A methionine lies in the middle of the binding site on this target, an acetyltransferase from Actinomycetes. It sits at the end of a helix that also presents two alanines and two acidic side chains, with a patch of threonine, proline and arginine nearby.

Target sequence: MPDEFVVRDAALGDLDSVAEIYAHYVEHSVATFDLEVPGIDAWRDRLAELRAMGWPFLVGMLGERVVGYGYVAPWRTRPAYRHTVESSIYLAPDVRGGGHGRRLLDQLLVAAARNGAHEVVAMVTESGNEASIRVHRAAGFRFVGRLREVGYKHGRWIDVNILQAGLPRGT

Starting minibinder, 75 residues: RRIVWPFRKPGTNIVIAHTARGEFPLDFSRLTEEDIRRFARFAFGDDTDDEDEIEEAYLAARALVRYARRTYFGQ

A model of the two together, with the target as the first chain:
């Protein structure tokens, strides 16, 4: 039987795997606008900061292997934005296409809503890949708009799609 | 819900942390370790004598101070 995909809260011991997943996308894609791979201390700081704020940081597991992660973080810093968060979700490249991204995103949205998020924004780079947009739409995101040529990476200008999901309040 | 969200008061060195128990001001021009420990107790600690719980609250408070320094003061 194939290993079941399980979602749980991230722990410090997961962060080497999280960093490895992200490093792939930094080096081999436009899915992130980071140009240099962050060090492990940056991931430890992010986990600690989000946890202290009360925002979820989740990992997706196949057996004992971390194969994905996602978190929400403040969308903008002015106080009126305090109920709006930005989601980030990544899967290991060899496990994409199995429905795992949708399951991780669904659980991330549930956790964000429980902790008081009202709206979630996702910034989805790459103009030619519809897979991430389809996953987000299936989780309840709606397309908001497309920012043209706002990133530059790997010798080309890159668009960013803005998607947004409303979350149930206090239910 | 335990959302702790620090916001800089415009034009000042004051960051207001909004917590489930109310607002806690942090003056980043003269922030001391004792200020951080008072913030930790207010935002994350119950009245507890458990040293591990006190330390966990302190570490959470320091994480938010680090976030605020980077976000609002470029440090």
């Amino acid at each position: 039987m194939p290993d079941e995909f399980v979602v749980r809260d991230a722990a410090l011991g997961d962060l080497d795997s999280v960093a490895e997943i992200y490093a792939h996308y930094v080096e081999h894609s436009v899915a992130t606008f980071d140009l240099e791979v962050p060090g492990i201390d940056a991931w430890r700081d992010r986990l600690a900061e989000l946890r202290a704020m009360g925002w979820p940081f989740l990992v997706g597991m196949l057996g004992e292997r971390v194969v994905g992660y996602g978190y929400v973080a403040p969308w903008r810093t002015r106080p009126a934005y305090r109920h709006t968060v930005e989601s980030s979700i990544y899967l290991a490249p060899d496990v994409r296409g199995g429905g795992h991204g949708r399951r991780l995103l669904d659980q991330l949205l549930v956790a964000a809503a429980r902790n008081g998020a009202h709206e979630v924004v996702a910034m989805v780079t790459e103009s030619g890949n519809e897979a991430s947009i389809r996953v987000h739409r299936a989780a309840g995101f709606r397309f908001v708009g497309r920012l043209r040529e706002v990133g530059y990476k790997h010798g080309r200008w890159i668009d960013v799609n803005i998607l947004q999901a409303g979350l149930p309040r206090g239910t | 819900r335990r959302i702790v969200w620090p916001f800089r008061k415009p034009g000042t060195n004051i960051v207001i942390a909004h917590t489930a128990r109310g607002e806690f001001p942090l003056d980043f021009s003269r922030l001391t370790e004792e200020d951080i420990r008072r913030f930790a107790r207010f935002a994350f600690g119950d009245d507890t004598d458990d040293e591990d719980e006190i330390e966990e609250a302190y570490l959470a408070a320091r994480a938010l101070v680090r976030y605020a320094r980077r976000t609002y003061f470029g440090q």

All structures here are predictions, and every binding outcome is computed from their interfaces rather than measured.

In the starting model, the binder's second helix lays Ala63, Leu64 and Tyr67 across target Ala48, Glu49, Ala52 and Met53. Binder Arg66 and Arg70 pair with the target's acidic side chains, while Thr71 and Tyr72 reach target Thr77. The binder's N-terminal segment supplies a second surface: Val4 forms a backbone hydrogen bond with target Met53, and Trp5 and Phe7 both meet target Arg82. Mutations always refer to the binder. Each mutant is built on, and compared with, the working design, meaning the best design up to that point.

## Mutant 1: Ile3Arg

Ile3, in the binder's N-terminal loop, rests against target Gly54, Trp55 and Asn115. Its replacement by arginine is computed to be favorable, and Ile3Arg joins the working design. The arginine keeps those contacts and adds a hydrogen bond to the backbone of target Asn115, although binder Trp5 loses target Pro74. The gain probably comes from a side chain that packs with its stem and donates a hydrogen bond with its tip.

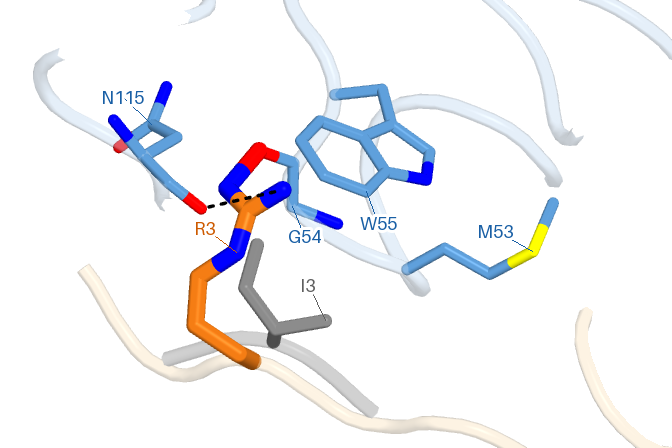
Ile3Arg, with the old side chain in gray, the new one in orange, and target Met53, Gly54, Trp55 and Asn115 in blue. These views use one predicted model apiece and draw its polar contacts as dashes; a bond that most other predictions lack is treated as absent in the text.

## Mutant 2: Thr71Val

Thr71, in the binder's second helix, contacts target Thr77. Valine leaves predicted binding about the same and is not adopted. It makes the same contact with a similar shape, suggesting that the threonine hydroxyl contributes little.

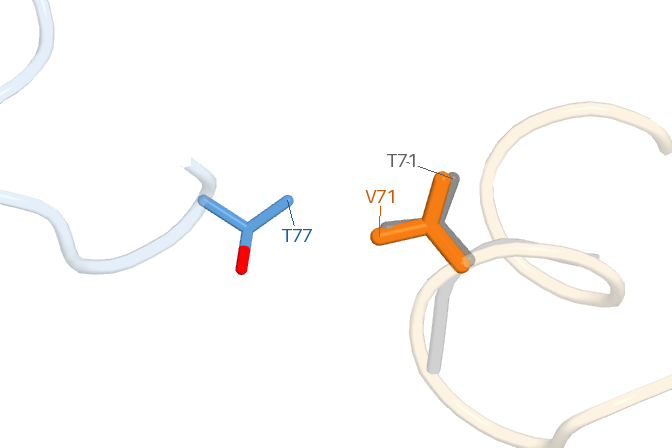
Thr71Val beside target Thr77.

## Mutant 3: Arg3Glu, Arg66Gly, Tyr72Arg

Before mutation, binder Arg3 hydrogen-bonds to target Asn115, Arg66 forms salt bridges with target Asp45 and Glu49, and Tyr72 leans on target Thr77. The result is a large predicted loss, and the mutant is discarded. It cannot be placed reliably on the target, so its contacts are unknown. Charge reversal, removal of the salt bridges and a helix-loosening glycine could all contribute.

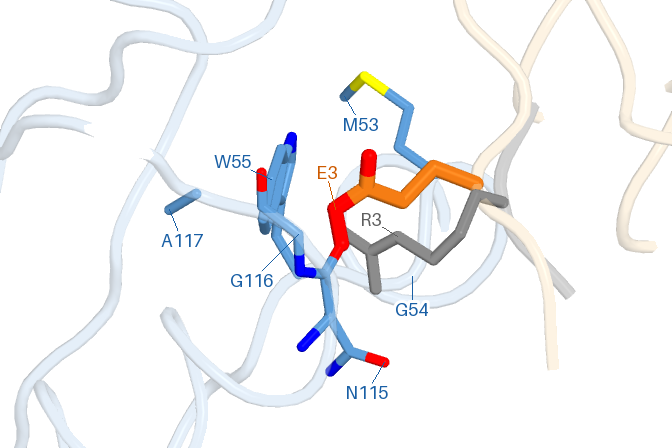
Arg3Glu near target Gly54, Trp55, Asn115 and Gly116.

## Mutant 4: Arg66Lys

Lysine replaces the second-helix arginine that bridges target Asp45 and Glu49. The exchange is computed to be neutral, and Arg66 stays. Lys66 pairs only with target Asp45. One salt bridge appears sufficient here, perhaps because binder Arg70 already attends to target Glu49.

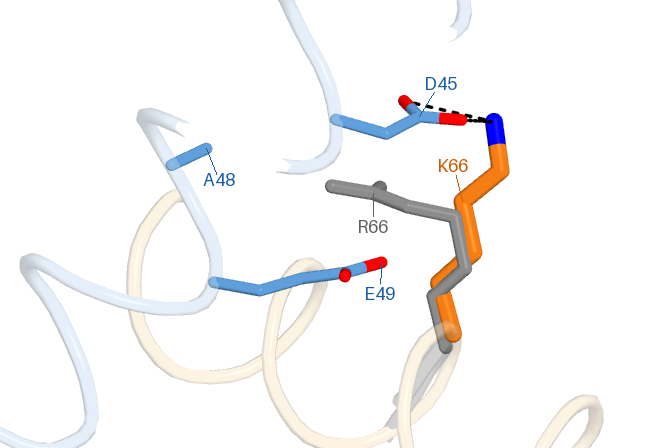
Arg66Lys facing target Asp45, Ala48 and Glu49.

## Mutant 5: Arg66Lys, Tyr72Gln

The same lysine now accompanies a glutamine in place of Tyr72, which lies against target Thr77. Predicted binding is weaker, and neither mutation is kept. Gln72 only grazes target Thr77, and binder Thr71 loses its contact there. Since Arg66Lys alone is neutral, the likely cause is Tyr72Gln, which trades a broad ring for a flexible polar chain.

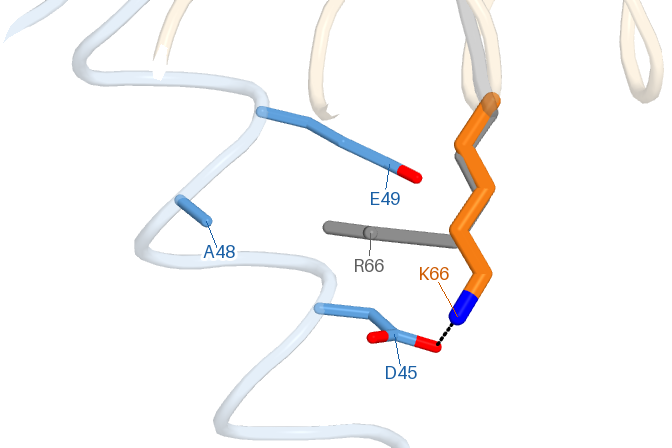
The Arg66Lys site of this double mutant, with target Asp45, Ala48 and Glu49.

## Mutant 6: Arg21Ala, Leu64Ile

Arg21 sits in a binder loop without lasting target contact, whereas Leu64, in the second helix, covers target Ala52 and Met53. Together the mutations are predicted to boost binding, and both are carried forward. Ile64 covers the same residues, and Ala21 stays out of the interface. Isoleucine may fit this nonpolar patch more closely, but the contacts do not explain the gain, and neither mutation is tested alone.

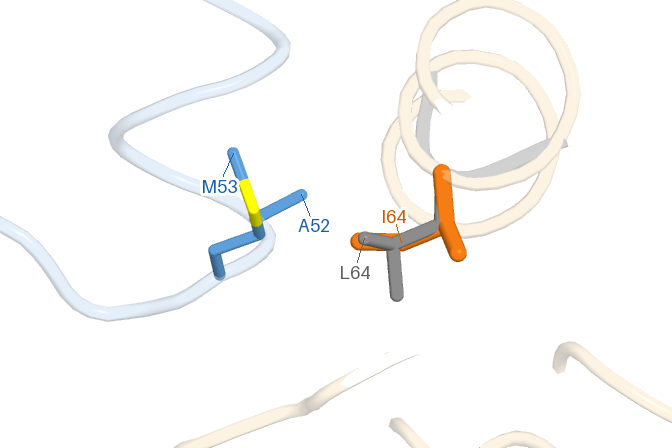
Leu64Ile against target Ala52 and Met53.

## Mutant 7: Pro6Phe, Phe7Ala, Tyr72Phe

In the binder's first strand, Pro6 brushes target Met53 and Phe7 spans target Thr77, Arg78, Pro79 and Arg82; the helical Tyr72 meets target Thr77. Predicted binding is essentially unchanged, so the working design stands. Ala7 retains only target Pro79, and binder Phe44 loses target Ala52. However, Phe6 and Val4 settle onto target Met53, Trp5 gains target Pro79, and Phe72 holds target Thr77. These changes may offset one another.

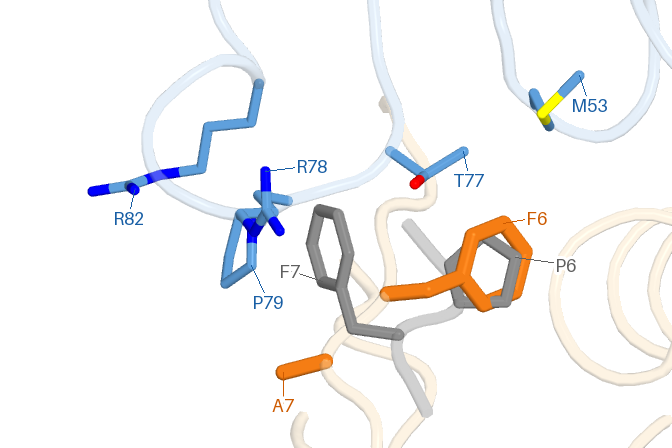
Phe7Ala and Pro6Phe with target Met53, Thr77, Arg78, Pro79 and Arg82.

## Mutant 8: Phe7Asp, Arg66Ser, Tyr67Lys

Binder Phe7 covers the patch around target Pro79, Arg66 pairs with target Asp45 and Glu49, and Tyr67 lies over target Glu49 and Met53. This mutant is expected to be a much weaker binder and is set aside. No dependable bound arrangement emerges. Losing the salt bridges while putting charges in place of two rings plausibly disrupts both binding surfaces.

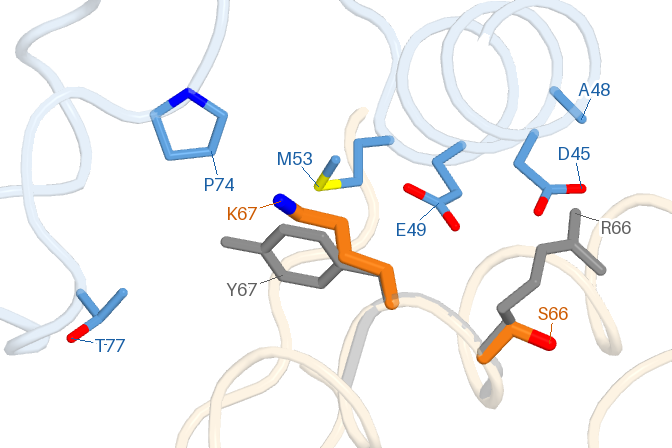
Tyr67Lys and Arg66Ser laid onto the earlier design's pose, near target Asp45, Glu49 and Met53.

## Mutant 9: Thr48Ser

Binder Thr48 is a loop residue with no persistent target contact. Serine makes no appreciable difference to predicted binding and is not retained. It too stays off the target, which probably explains the tolerance. Elsewhere, binder Arg1 loses its contact with target Asn115 at no evident cost.

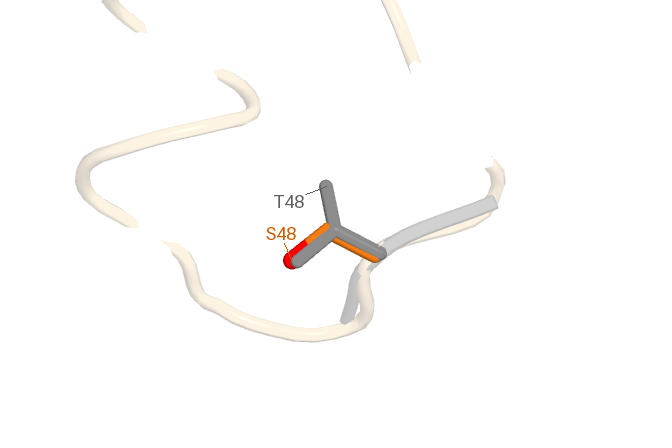
Thr48Ser, with no target residue close enough to be drawn.

## Mutant 10: Phe7Tyr, Ile64Gln, Tyr67Gln

Binder Phe7 lies on the target's Pro79 patch, and Ile64 and Tyr67 both contact target Met53. The combination is computed to be strongly unfavorable and is dropped. The prediction yields no trustworthy complex. A reasonable inference is that two polar amides make poor cover for the methionine, though a role for Phe7Tyr cannot be excluded.

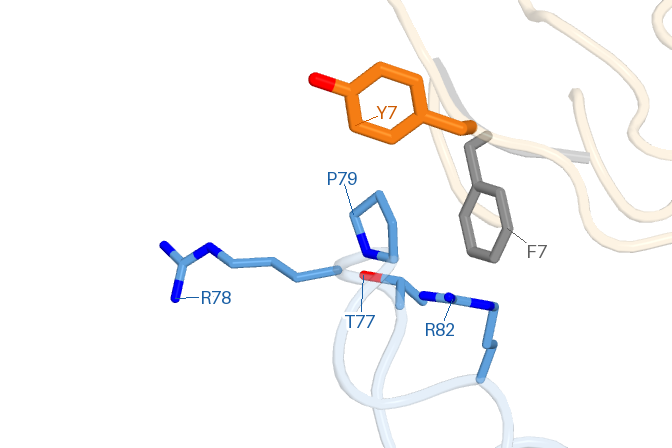
Phe7Tyr laid onto the earlier design's pose, with target Thr77, Arg78, Pro79 and Arg82.

## Mutant 11: Pro6Ile

Pro6, in the binder strand, makes only glancing contact with target Met53. With isoleucine, predicted binding holds level, and the working design remains as it is. Ile6 skims target Thr77, while binder Tyr72 loses that residue and Arg3 loses its hydrogen bond to target Asn115. Position 6 seems peripheral, and neither lost contact appears indispensable.

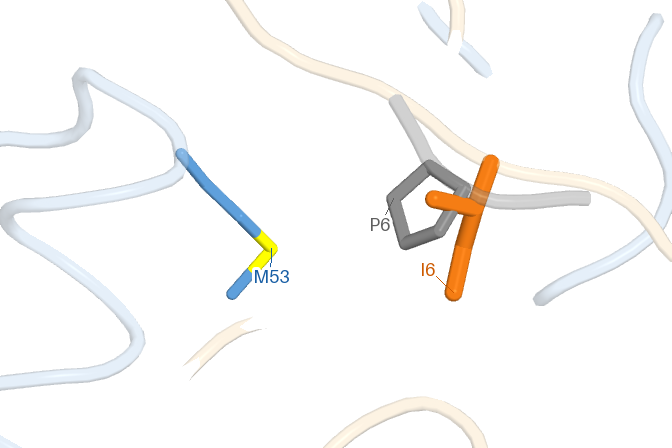
Pro6Ile near target Met53.

## Mutant 12: Pro6Ile, Phe7Glu, Tyr72Phe

Pro6Ile, at the edge of target Met53, returns with mutations of Phe7, which covers the target's Pro79 patch, and Tyr72, which contacts target Thr77. The outcome is a predicted gain, and all three enter the working design. Glu7 and Trp5 contact target Pro79, Phe72 rests on target Thr77, and Ile6 just reaches it. Binder Arg1 loses its packing against target Asn115, and Arg3 its hydrogen bond there.

Pro6Ile alone is neutral, as is the earlier mutant containing Phe7Ala and Tyr72Phe. Glutamate may therefore help by complementing the positive charge of target Arg78 and Arg82. No salt bridge is seen, however, and the gain can be assigned only to the combination.

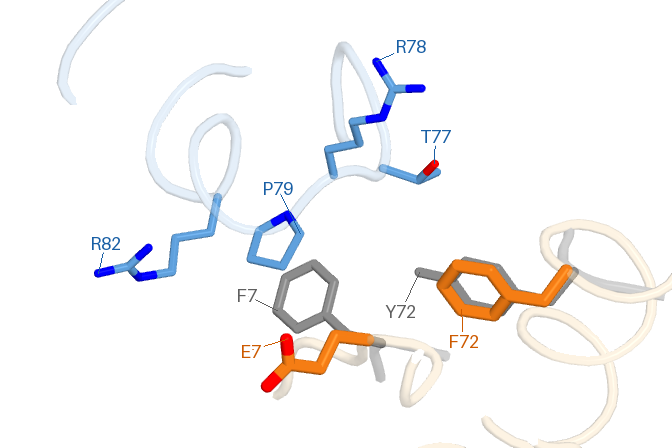
Phe7Glu and Tyr72Phe with target Thr77, Arg78, Pro79 and Arg82.

## Mutant 13: Glu7Gln, Arg66Lys, Tyr67Leu

Binder Glu7 touches target Pro79, Arg66 bridges target Asp45 and Glu49, and Tyr67 covers target Glu49 and Met53. These mutations are predicted to diminish binding sharply, and none is kept. Gln7 and Leu67 preserve their predecessors' partners, but Lys66 pairs only with target Asp45, and binder Phe72 leaves target Thr77. Because Arg66Lys is tolerated in an earlier design, suspicion falls on the lost ring at position 67, the lost charge at position 7, or both.

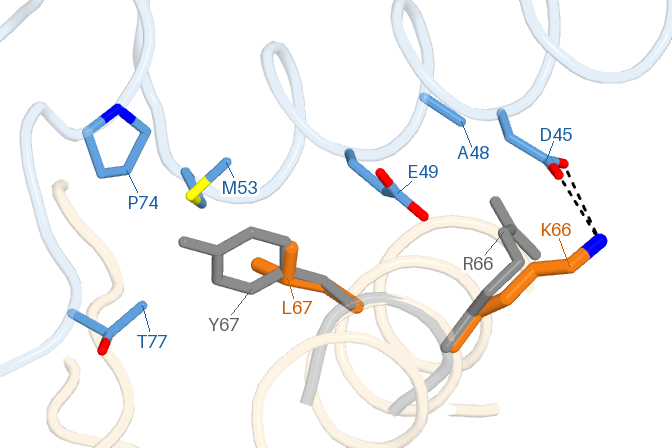
Arg66Lys and Tyr67Leu opposite target Asp45, Glu49, Met53 and Thr77.

## Mutant 14: Arg1Leu, Arg2Gln, Arg66Phe

At the binder's N-terminus, Arg1 lightly touches target Asn115 and Arg2 skirts target Ala52, Met53 and Gly54; Arg66 pairs with the target's acidic helix. The mutant is expected to be a weaker binder and is not adopted. Leu1 contacts target Arg114, Gln2 remains marginal, and Phe66 lies against target Asp45 and Glu49 without salt bridges. Leaving those carboxylates beside an uncharged ring is a likely cost, although three positive charges disappear at once.

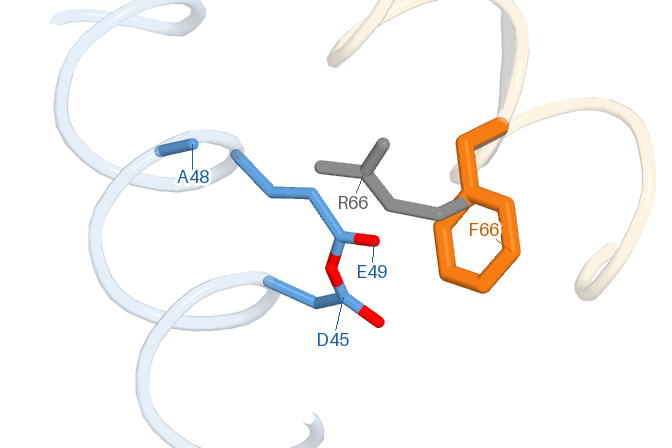
Arg66Phe facing target Asp45, Ala48 and Glu49.

## Mutant 15: Trp5Tyr, Ala21Asp, Ile54Asp

Trp5, in the binder strand, presses against target Pro79 and Arg82. Binder Ala21, in a loop, and Ile54, in the second helix, have no stable target contact. The set is computed to be unfavorable and is left behind. Tyr5 keeps only target Arg82, and neither aspartate engages the target. The smaller ring may cover too little, or aspartate may destabilize the binder helix.

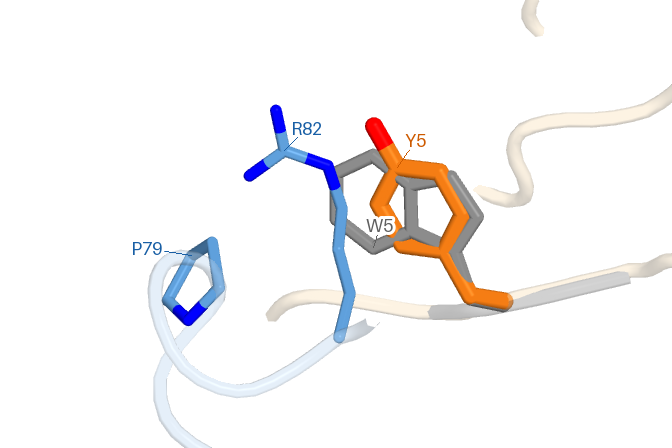
Trp5Tyr beside target Pro79 and Arg82.

## Mutant 16: Trp5Phe, Ala43Ile, Tyr58Phe

Trp5, the partner of target Pro79 and Arg82, changes along with Ala43 and Tyr58, which lie outside the interface in the binder's first and second helices. Predicted binding is far weaker, and the working design is retained. Phe5 keeps both contacts, but binder Phe44 loses target Ala52 and Ile64 loses target Met53. The bulkier Ile43 may shift the helices, so the smaller ring cannot be singled out.

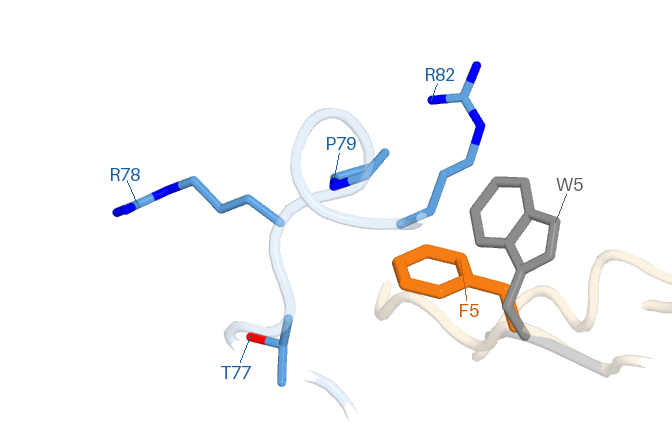
Trp5Phe with target Thr77, Arg78, Pro79 and Arg82.

## Mutant 17: Val4Thr, Phe72Tyr

Binder Val4, in the N-terminal loop, shares a backbone hydrogen bond with target Met53, and Phe72 sits on target Thr77. A predicted loss follows, and both mutations are declined. Thr4 preserves the hydrogen bond, whereas Tyr72 scarcely reaches target Thr77. Each mutation introduces a hydroxyl that may be costly to remove from water, but their effects are not separated.

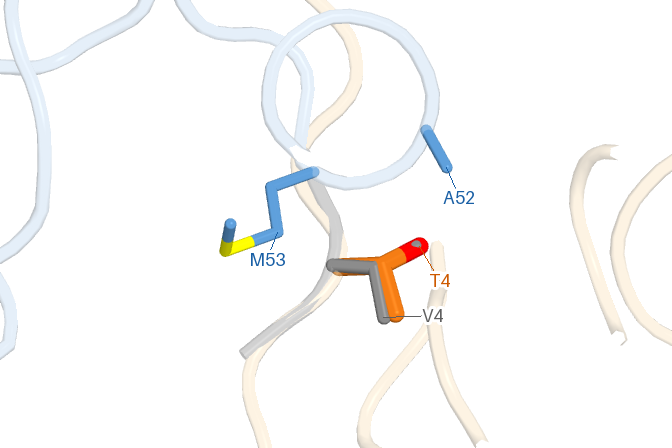
Val4Thr next to target Ala52 and Met53.

## Mutant 18: Arg1Met, Trp5Ala

Binder Arg1 is in faint contact with target Asn115, while Trp5 covers target Pro79 and Arg82. The pair is predicted to diminish binding greatly and is not carried forward. Met1 gains contact with target Arg114 and Asn115, but Ala5 hardly reaches target Arg82. Removal of the large indole surface is the most plausible cause, consistent with the other mutants at position 5.

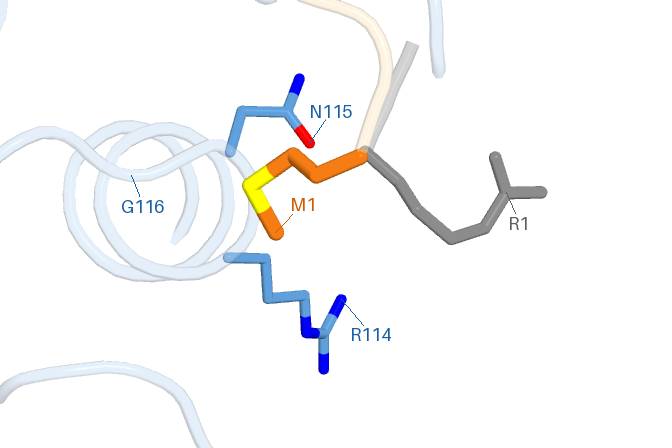
Arg1Met near target Arg114, Asn115 and Gly116.

## The final design and the target's preferences

The best design overall is mutant 12, which carries Ile3Arg, Pro6Ile, Phe7Glu, Arg21Ala, Leu64Ile and Tyr72Phe. It is expected to be a far stronger binder than the start, and its interface is modelled with confidence.

Final sequence: RRRVWIERKPGTNIVIAHTAAGEFPLDFSRLTEEDIRRFARFAFGDDTDDEDEIEEAYLAARAIVRYARRTFFGQ

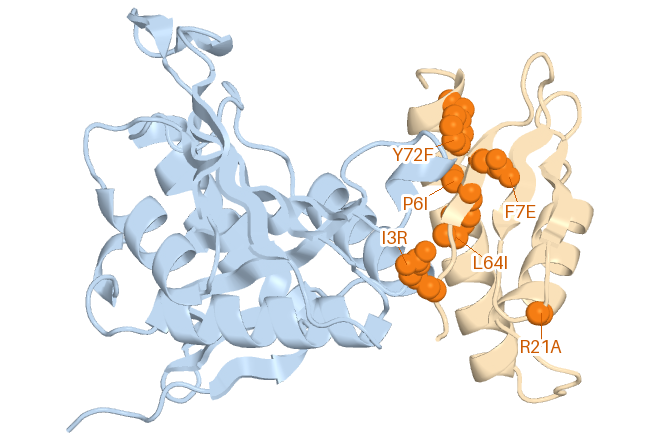
The final complex, with the target in pale blue, the binder in pale orange, and side chains that differ from the start as orange spheres.

Along the binder's second helix, the predictions favor nonpolar cover for target Ala52 and Met53, flanked by positive charge. Binder Ile64 and Tyr67 supply the cover, helped by Phe44 from the first helix, while Ala63 fits against target Ala48 and Glu49. Binder Arg66 pairs with target Asp45 and Glu49, and Arg70 with the latter; lysine is tolerated at position 66. Against target Thr77, the models favor threonine or valine at position 71 and an aromatic ring at position 72.

In the N-terminal segment, they favor arginine at position 3, the only gain isolated by a single mutation. In the final model it lies against target Trp55 and Asn115 and hydrogen-bonds to target His83 and the backbones of target Arg82 and Gly116. Binder Val4 holds the backbone of target Met53, and Trp5 gives target Pro79 and Arg82 a broad ring. Position 6 is permissive, and position 7 need not be aromatic, with glutamate present in the best combination.

The predictions disfavor shrinking Trp5, replacing Tyr67, removing the charge at position 66, reversing it at position 3, and placing flexible polar side chains at positions 64 or 72. These cautions all come from mutants with several mutations, so the share of each is inferred.